Target, a DUF2017 family protein from Microbacterium: MELAEGEADYLTELLEQYRELVVSAPHHDPAVARLSPDAYPDDAEASAEFRRLTSDEVSERRFADLDVVLDLLRSRPSTASPGTPVTLRLDPVGQSAWLRALAGLRLVLATRIGIDDENPEAPGDPRYDVYEWLGYRQEMLLRSLEA

Starting minibinder: SSKADYVEDIEELLFIFYYLLFSDDDDVDIKLSKKNKKKLKRTVKDMGDLSDKTVMLILGMSESQFKRFKKKLKKLVKKNDMDSKDFKEFLGLN

Computed backbone of the complex, before any changes:
Amino acid sequence: MELAEGEADYLTELLEQYRELVVSAPHHDPAVARLSPDAYPDDAEASAEFRRLTSDEVSERRFADLDVVLDLLRSRPSTASPGTPVTLRLDPVGQSAWLRALAGLRLVLATRIGIDDENPEAPGDPRYDVYEWLGYRQEMLLRSLEA
Amino acid sequence: SSKADYVEDIEELLFIFYYLLFSDDDDVDIKLSKKNKKKLKRTVKDMGDLSDKTVMLILGMSESQFKRFKKKLKKLVKKNDMDSKDFKEFLGLN
Repeated sequence: MELAEGEADYLTELLEQYRELVVSAPHHDPAVARLSPDAYPDDAEASAEFRRLTSDEVSERRFADLDVVLDLLRSRPSTASPGTPVTLRLDPVGQSAWLRALAGLRLVLATRIGIDDENPEAPGDPRYDVYEWLGYRQEMLLRSLEA
Repeated sequence: SSKADYVEDIEELLFIFYYLLFSDDDDVDIKLSKKNKKKLKRTVKDMGDLSDKTVMLILGMSESQFKRFKKKLKKLVKKNDMDSKDFKEFLGLN
């Protein structure tokens, strides 16, 4: 994965904010609801069992993914020349962490902007430019895996 | 749609997919809303457009977990009458 130094810094800031959201998980935040949907909204007992089996597993995985990604970004070589892209070499753990972390961040941004199946775009919103940029980075990662 | 959207779709349903994997009940009765059925149909099609290696990386599943997951997902699709061509490619349904 190649990133400009300024892009790597900006992505680090976004992922730190996303990590804080995963940790604090404020229950009235609509992004938390989108990240943690209820399969059984009309059955409290089934809903409780669903959450018991899934909540810690998914939340712990997202937190661990963000630790991997942020450690990779924070440990990147600082000796690269200005204007030289930062290259991150990813093993399968890093690939898995990056795939999910970028997708989760895009879900949070989509929620903030109001992107869903009925409103798939928001041209003119600066946050939509970030959402598309993250999609471009995800696409590049996927192409390297599927090649 | 871009393949970044495919990964986003999978991530949005990750709770349901992990429930299928970790539930002890082979006859899991998930009452899916019309909206969630539509999302599931799209997401299974998206998984079929990616390699199995890539889907396993996104899901965070071993090969044995992935085989068990696909078996449980096939049962869920049949119980909800969601058989389609897209499910045929990913799940091997006729």

All the structures and binding outcomes here come from a model, and none has been measured.

## Round 1: F15P, I30L

The predicted effect of F15P with I30L is positive, and the pair becomes the running best. In the binder's first helix, Phe15 lies across the target from Leu35 to Pro37 and from Phe50 to Val58. The compact Pro15 keeps only Pro37, Phe50 and Val58, while loop residue Leu30 meets target Tyr40 as Ile30 did. A smaller footprint does not explain the gain, and neither swap can be credited alone.

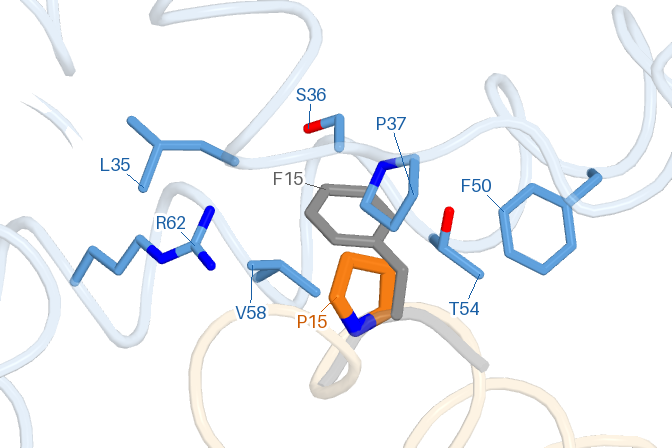
F15P beside target Pro37, Phe50 and Val58, with the old side chain gray, the new one orange and target residues blue. In every panel, a dashed line is a polar contact in that particular model; the text counts only contacts that most of the models share.

## Round 2: V7L, E11Q

Together, V7L and E11Q are predicted to be neutral, so the running best stays. In the first helix, Leu7 keeps target Gln138 but loses Ala103 and Leu142. Gln11 trades the salt bridge to target Arg62 for a hydrogen bond, suggesting that an uncharged polar group can serve here.

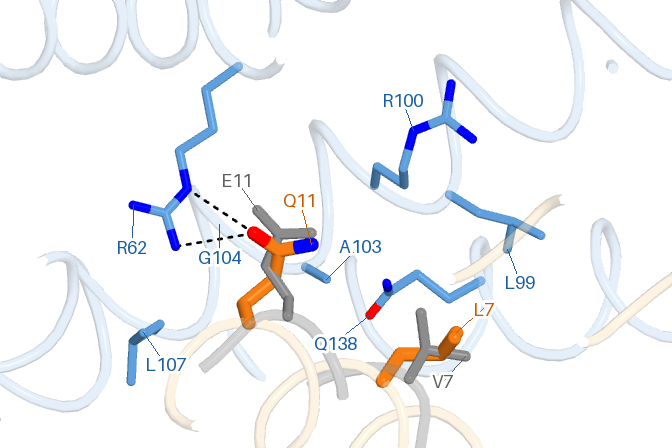
V7L and E11Q with target Arg62, Ala103 and Gln138.

## Round 3: S2N, Y18W

S2N plus Y18W makes no real predicted difference and is set aside. Near the binder's N-terminus, Asn2 only grazes target Glu139, as serine did. Trp18 stays against target Val58 and exchanges Glu57 for Arg61, so this helix position seems to have room for a larger ring.

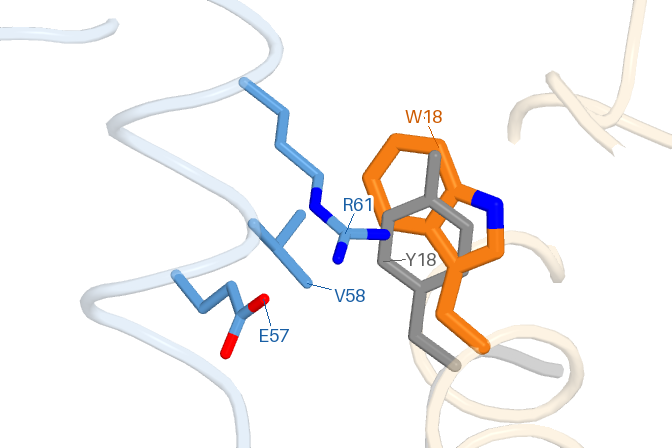
Y18W with target Glu57, Val58 and Arg61.

## Round 4: E11L, T54K, L57K

For E11L, T54K and L57K, the predicted effect is negative, and they are dropped. Leu11 has no polar side chain to offer target Arg62 and loses that link. In the binder's third helix, Lys54 gains a salt bridge to target Glu146, while Lys57 hydrogen-bonds to Gln95 but leaves Leu145. The new polar contacts may not repay what is lost.

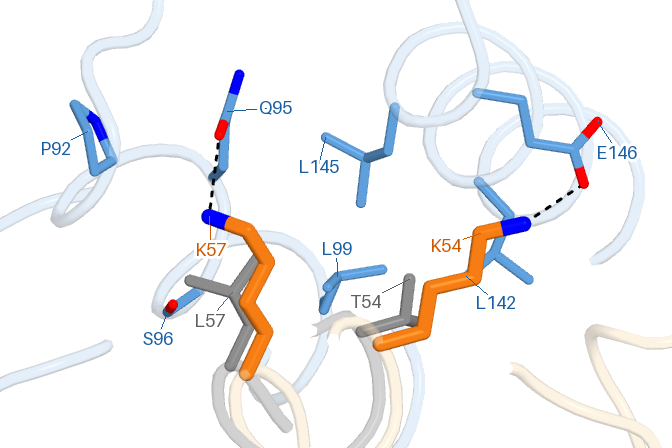
T54K and L57K with target Gln95, Leu145 and Glu146.

## Round 5: S2P, L50K, I58R

Combining S2P, L50K and I58R has a negative predicted effect, leaving the running best in place. Pro2 has no lasting target contact, and loop residue Lys50 rests against target Glu146. In the third helix, Arg58 keeps isoleucine's contact with target Leu99 and its backbone hydrogen bond to Arg100. A positive charge in those surroundings could be costly, though the contacts do not settle it.

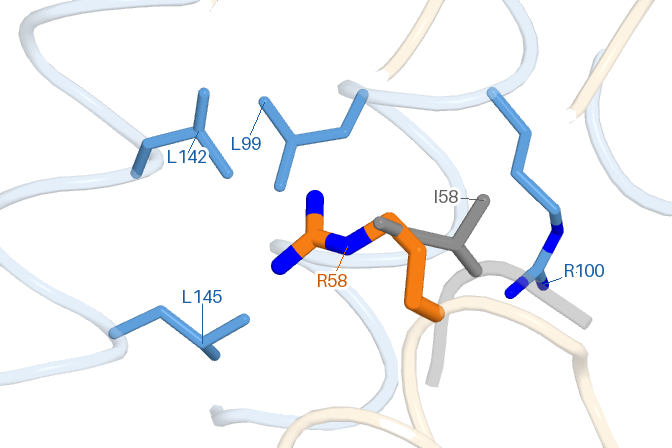
I58R with target Leu99 and Arg100.

## Round 6: L14P, F22H

With L14P and F22H, the predicted effect is strongly negative, and both are discarded. Leu14 only brushed target Val58, Arg62 and Arg100, and Pro14 makes no steady contact. His22 weakens the contact Phe22 had with target Glu57, and the whole binder shifts. Proline cannot donate a backbone hydrogen bond, so placing one directly before Pro15 may distort the helix.

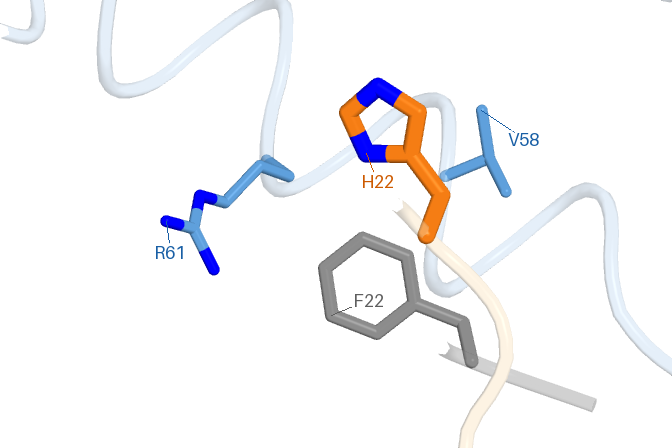
F22H near target Val58 and Arg61, with the old binder overlaid on the new pose.

## Round 7: A4L, E11Q, S51G

A4L, E11Q and S51G give a strongly negative prediction and are not kept. Early in the first helix, the bulkier Leu4 keeps target Gly135 and exchanges Gln138 for Arg106. Gln11 holds Arg62 only through a backbone hydrogen bond. Gly51 loses serine's faint contact with target Glu146, and binder Thr54 loses its hydrogen bond there. Since E11Q was tolerated in round 2, crowding at position 4 or a looser loop at 51 seems a likelier cause.

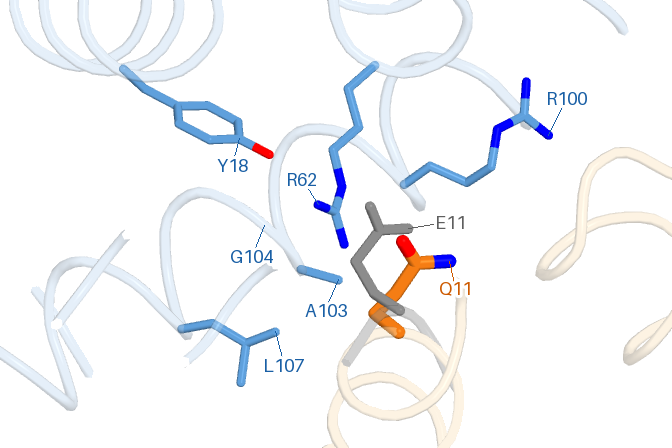
E11Q with target Arg62, Arg100 and Ala103.

## Round 8: E8D, L50A, L59F

The predicted effect of E8D, L50A and L59F is neutral, so nothing carries forward. The shorter Asp8 preserves the first helix's salt bridge to target Arg106 and hydrogen-bonds to Gln138 in place of Tyr131. Ala50 remains marginal, and Phe59 adds a backbone hydrogen bond to target Arg61, which does not need an aromatic ring.

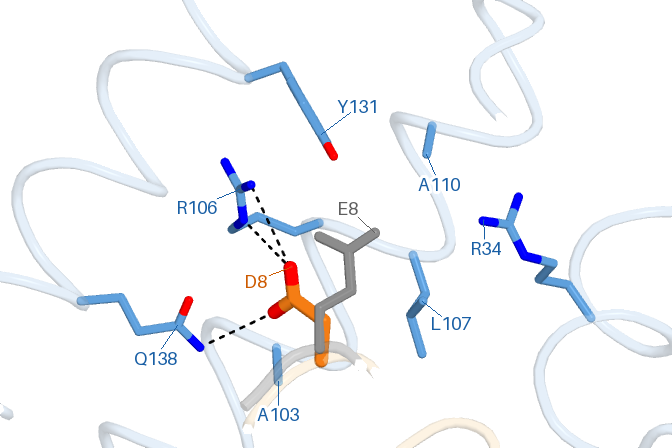
E8D with target Arg106, Tyr131 and Gln138.

## Round 9: Y19V, L57S, L59E

Y19V, L57S and L59E together have a large negative predicted effect and are dropped. Val19 still reaches target Phe50, but not Leu53 or Thr54. Ser57 loses target Leu145 and the backbone hydrogen bond to Arg100. Glu59 gains a salt bridge to target Arg61, which apparently cannot offset the lost packing in both binder helices.

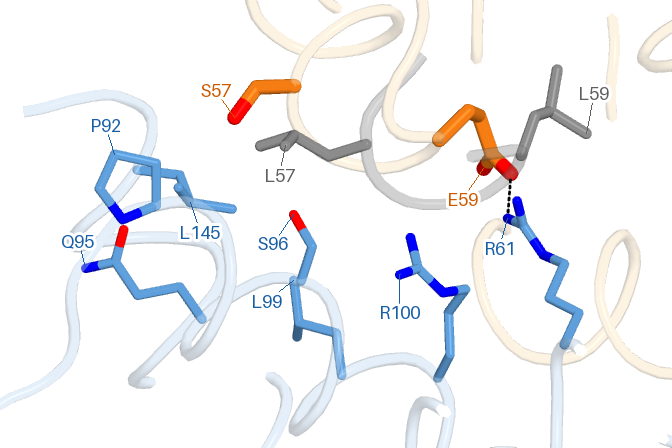
L57S and L59E with target Arg61, Ser96 and Leu145.

## Round 10: I16V, Y19L

After I16V and Y19L the prediction is essentially unchanged, as is the running best. Val16 loses target Ala39 and scarcely reaches Phe50. Leu19 gives up Leu53 but, unlike valine, keeps both Phe50 and Thr54. A sufficiently long nonpolar side chain may be enough on this part of the first helix.

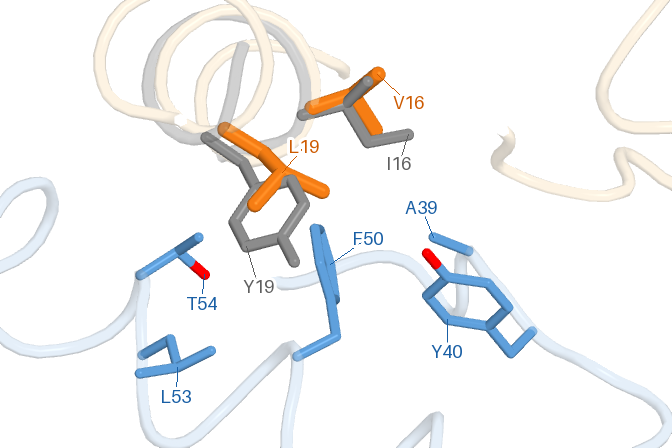
I16V and Y19L with target Ala39, Phe50 and Thr54.

## Round 11: E8K, E11N, T54I

E8K, E11N and T54I come out neutral in the prediction and are not adopted. Lys8 loses the Arg106 salt bridge and sits near the like-charged target Arg34, yet still lies against Arg106, Leu107 and Tyr131. Asn11 hydrogen-bonds to target Arg62. Ile54 replaces the hydrogen bond to target Glu146 with nonpolar contact to Leu142 and Leu145, perhaps an even trade.

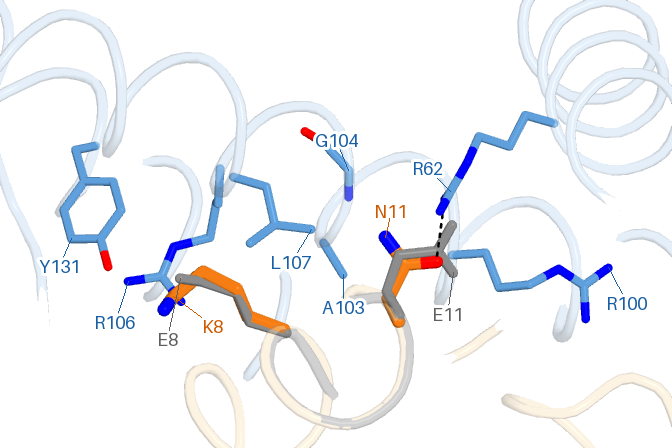
E8K and E11N with target Arg62, Arg106 and Tyr131.

## Round 12: E8P, P15L, S51D

The prediction for E8P, P15L and S51D is strongly negative, so the running best stands. The binder adopts a different pose, with Pro8 only skimming target Arg34, Leu15 moving from the Phe50 patch to Arg100, and Asp51 out of steady contact. Proline may disrupt the helix at position 8, and aspartate may be repelled by target Glu146, but the rearrangement obscures the cause.

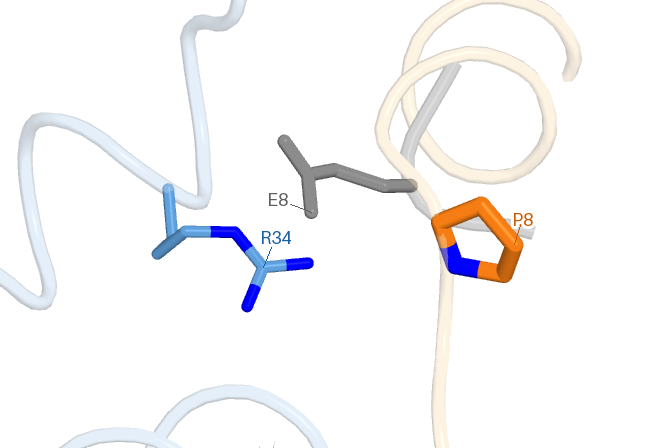
E8P near target Arg34, with the old binder overlaid on the new pose.

## Round 13: E8R, L57Y

Pairing E8R with L57Y has a neutral predicted effect, and neither is kept. Arg8 hydrogen-bonds to target Tyr131 but loses Arg106 and lies near the positive Arg34. Tyr57 retains leucine's backbone hydrogen bonds and its contact with target Leu145, while spreading over Pro92, Gln95 and Ser96. Lysine and serine both lost Leu145, which suggests this site prefers hydrophobic bulk.

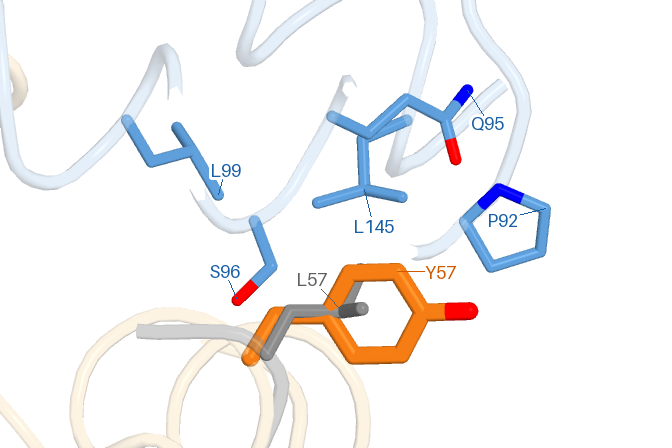
L57Y with target Pro92, Gln95, Ser96 and Leu145.

## Round 14: E8I, G60Y

E8I with G60Y leaves the prediction level and the running best unchanged. Ile8 fits against target Arg106, Leu107 and Tyr131 without glutamate's polar bonds, a further sign that charge is optional here. In the loop after the third helix, Tyr60 leans on target Arg61 and Arg100, which glycine hardly reached, with no net benefit.

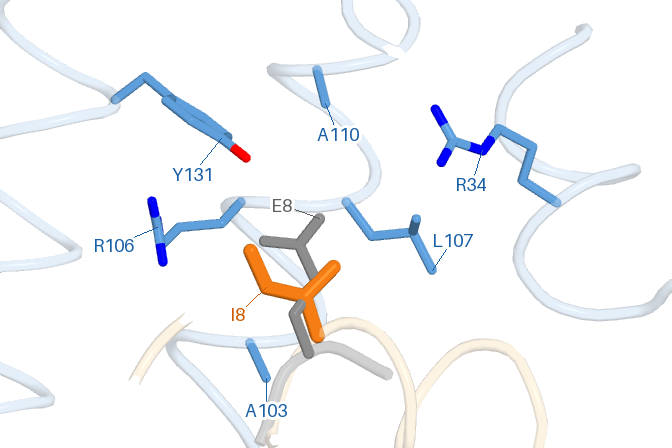
E8I with target Arg106, Leu107 and Tyr131.

## Round 15: V7L, E8I, L14E

For V7L, E8I and L14E, the predicted effect is positive, and all three join the running best. Leu7 again keeps only target Gln138, and Ile8 repeats its fit against Arg106, Leu107 and Tyr131. Where Leu14 made only glancing contact, Glu14 rests on target Val58 and forms salt bridges to Arg61 and Arg100. The binder's N-terminus also gains hydrogen bonds to target Glu132 and Gly135. An acid between arginines is a plausible explanation, since the other swaps appeared in neutral rounds, but L14E is never tested alone.

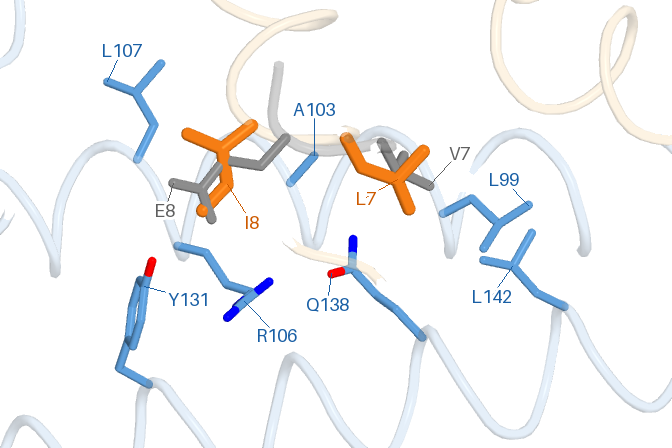
V7L and E8I with target Arg106, Leu107, Tyr131 and Gln138.

## Round 16: K3Y, Y18I, F22Y

Against the new running best, K3Y, Y18I and F22Y are predicted to be neutral and are left out. Tyr3 removes a positive charge near target Arg143 and reaches Leu142. Ile18 keeps tyrosine's contacts and adds target Arg61, while Tyr22 hydrogen-bonds to Glu57. The N-terminal bonds to Glu132 and Gly135 disappear, possibly cancelling these gains.

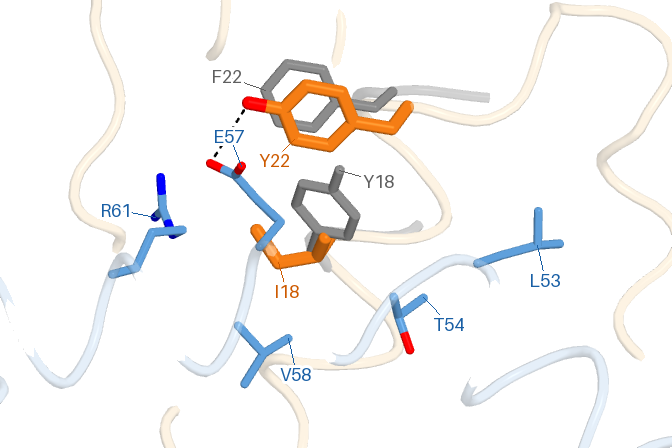
Y18I and F22Y with target Thr54, Glu57, Val58 and Arg61.

## What the predictions favor

The best design overall comes from round 15. It carries V7L, E8I, L14E, F15P and I30L, and has a confidently modelled interface with better predicted binding than the start.

Final sequence: SSKADYLIDIEELEPIFYYLLFSDDDDVDLKLSKKNKKKLKRTVKDMGDLSDKTVMLILGMSESQFKRFKKKLKKLVKKNDMDSKDFKEFLGLN

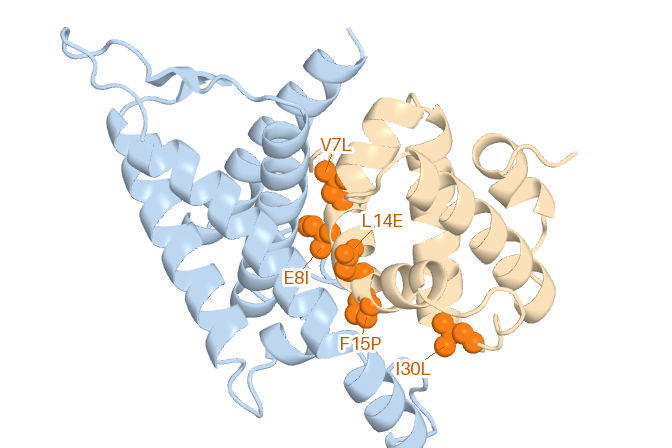
The final complex, with the target pale blue, the binder pale orange and the side chains changed from the start as orange spheres.

The predictions favor a first helix that offers acids to the target's arginines: Glu14 to Arg61 and Arg100, and Glu11, or a polar amide, to Arg62. Binder Asp5 and Glu12 also pair with Arg106 and Arg34, though neither was varied. Position 8 accepts acidic, basic or nonpolar side chains.

Nonpolar contact supplies much of the rest. Target Phe50 and Val58 suit a compact Pro15, with tyrosine or leucine at 19 and a bulky residue at 18. In the third helix, the models favor leucine or tyrosine at 57 against target Leu145, and isoleucine at 58.

Treat with caution proline at 8 or 14, leucine at 4 or 11, valine at 19, lysine or serine at 57, arginine at 58, and glycine or aspartate at 51. Each appears only in combinations with a negative predicted effect, so its individual cost remains uncertain.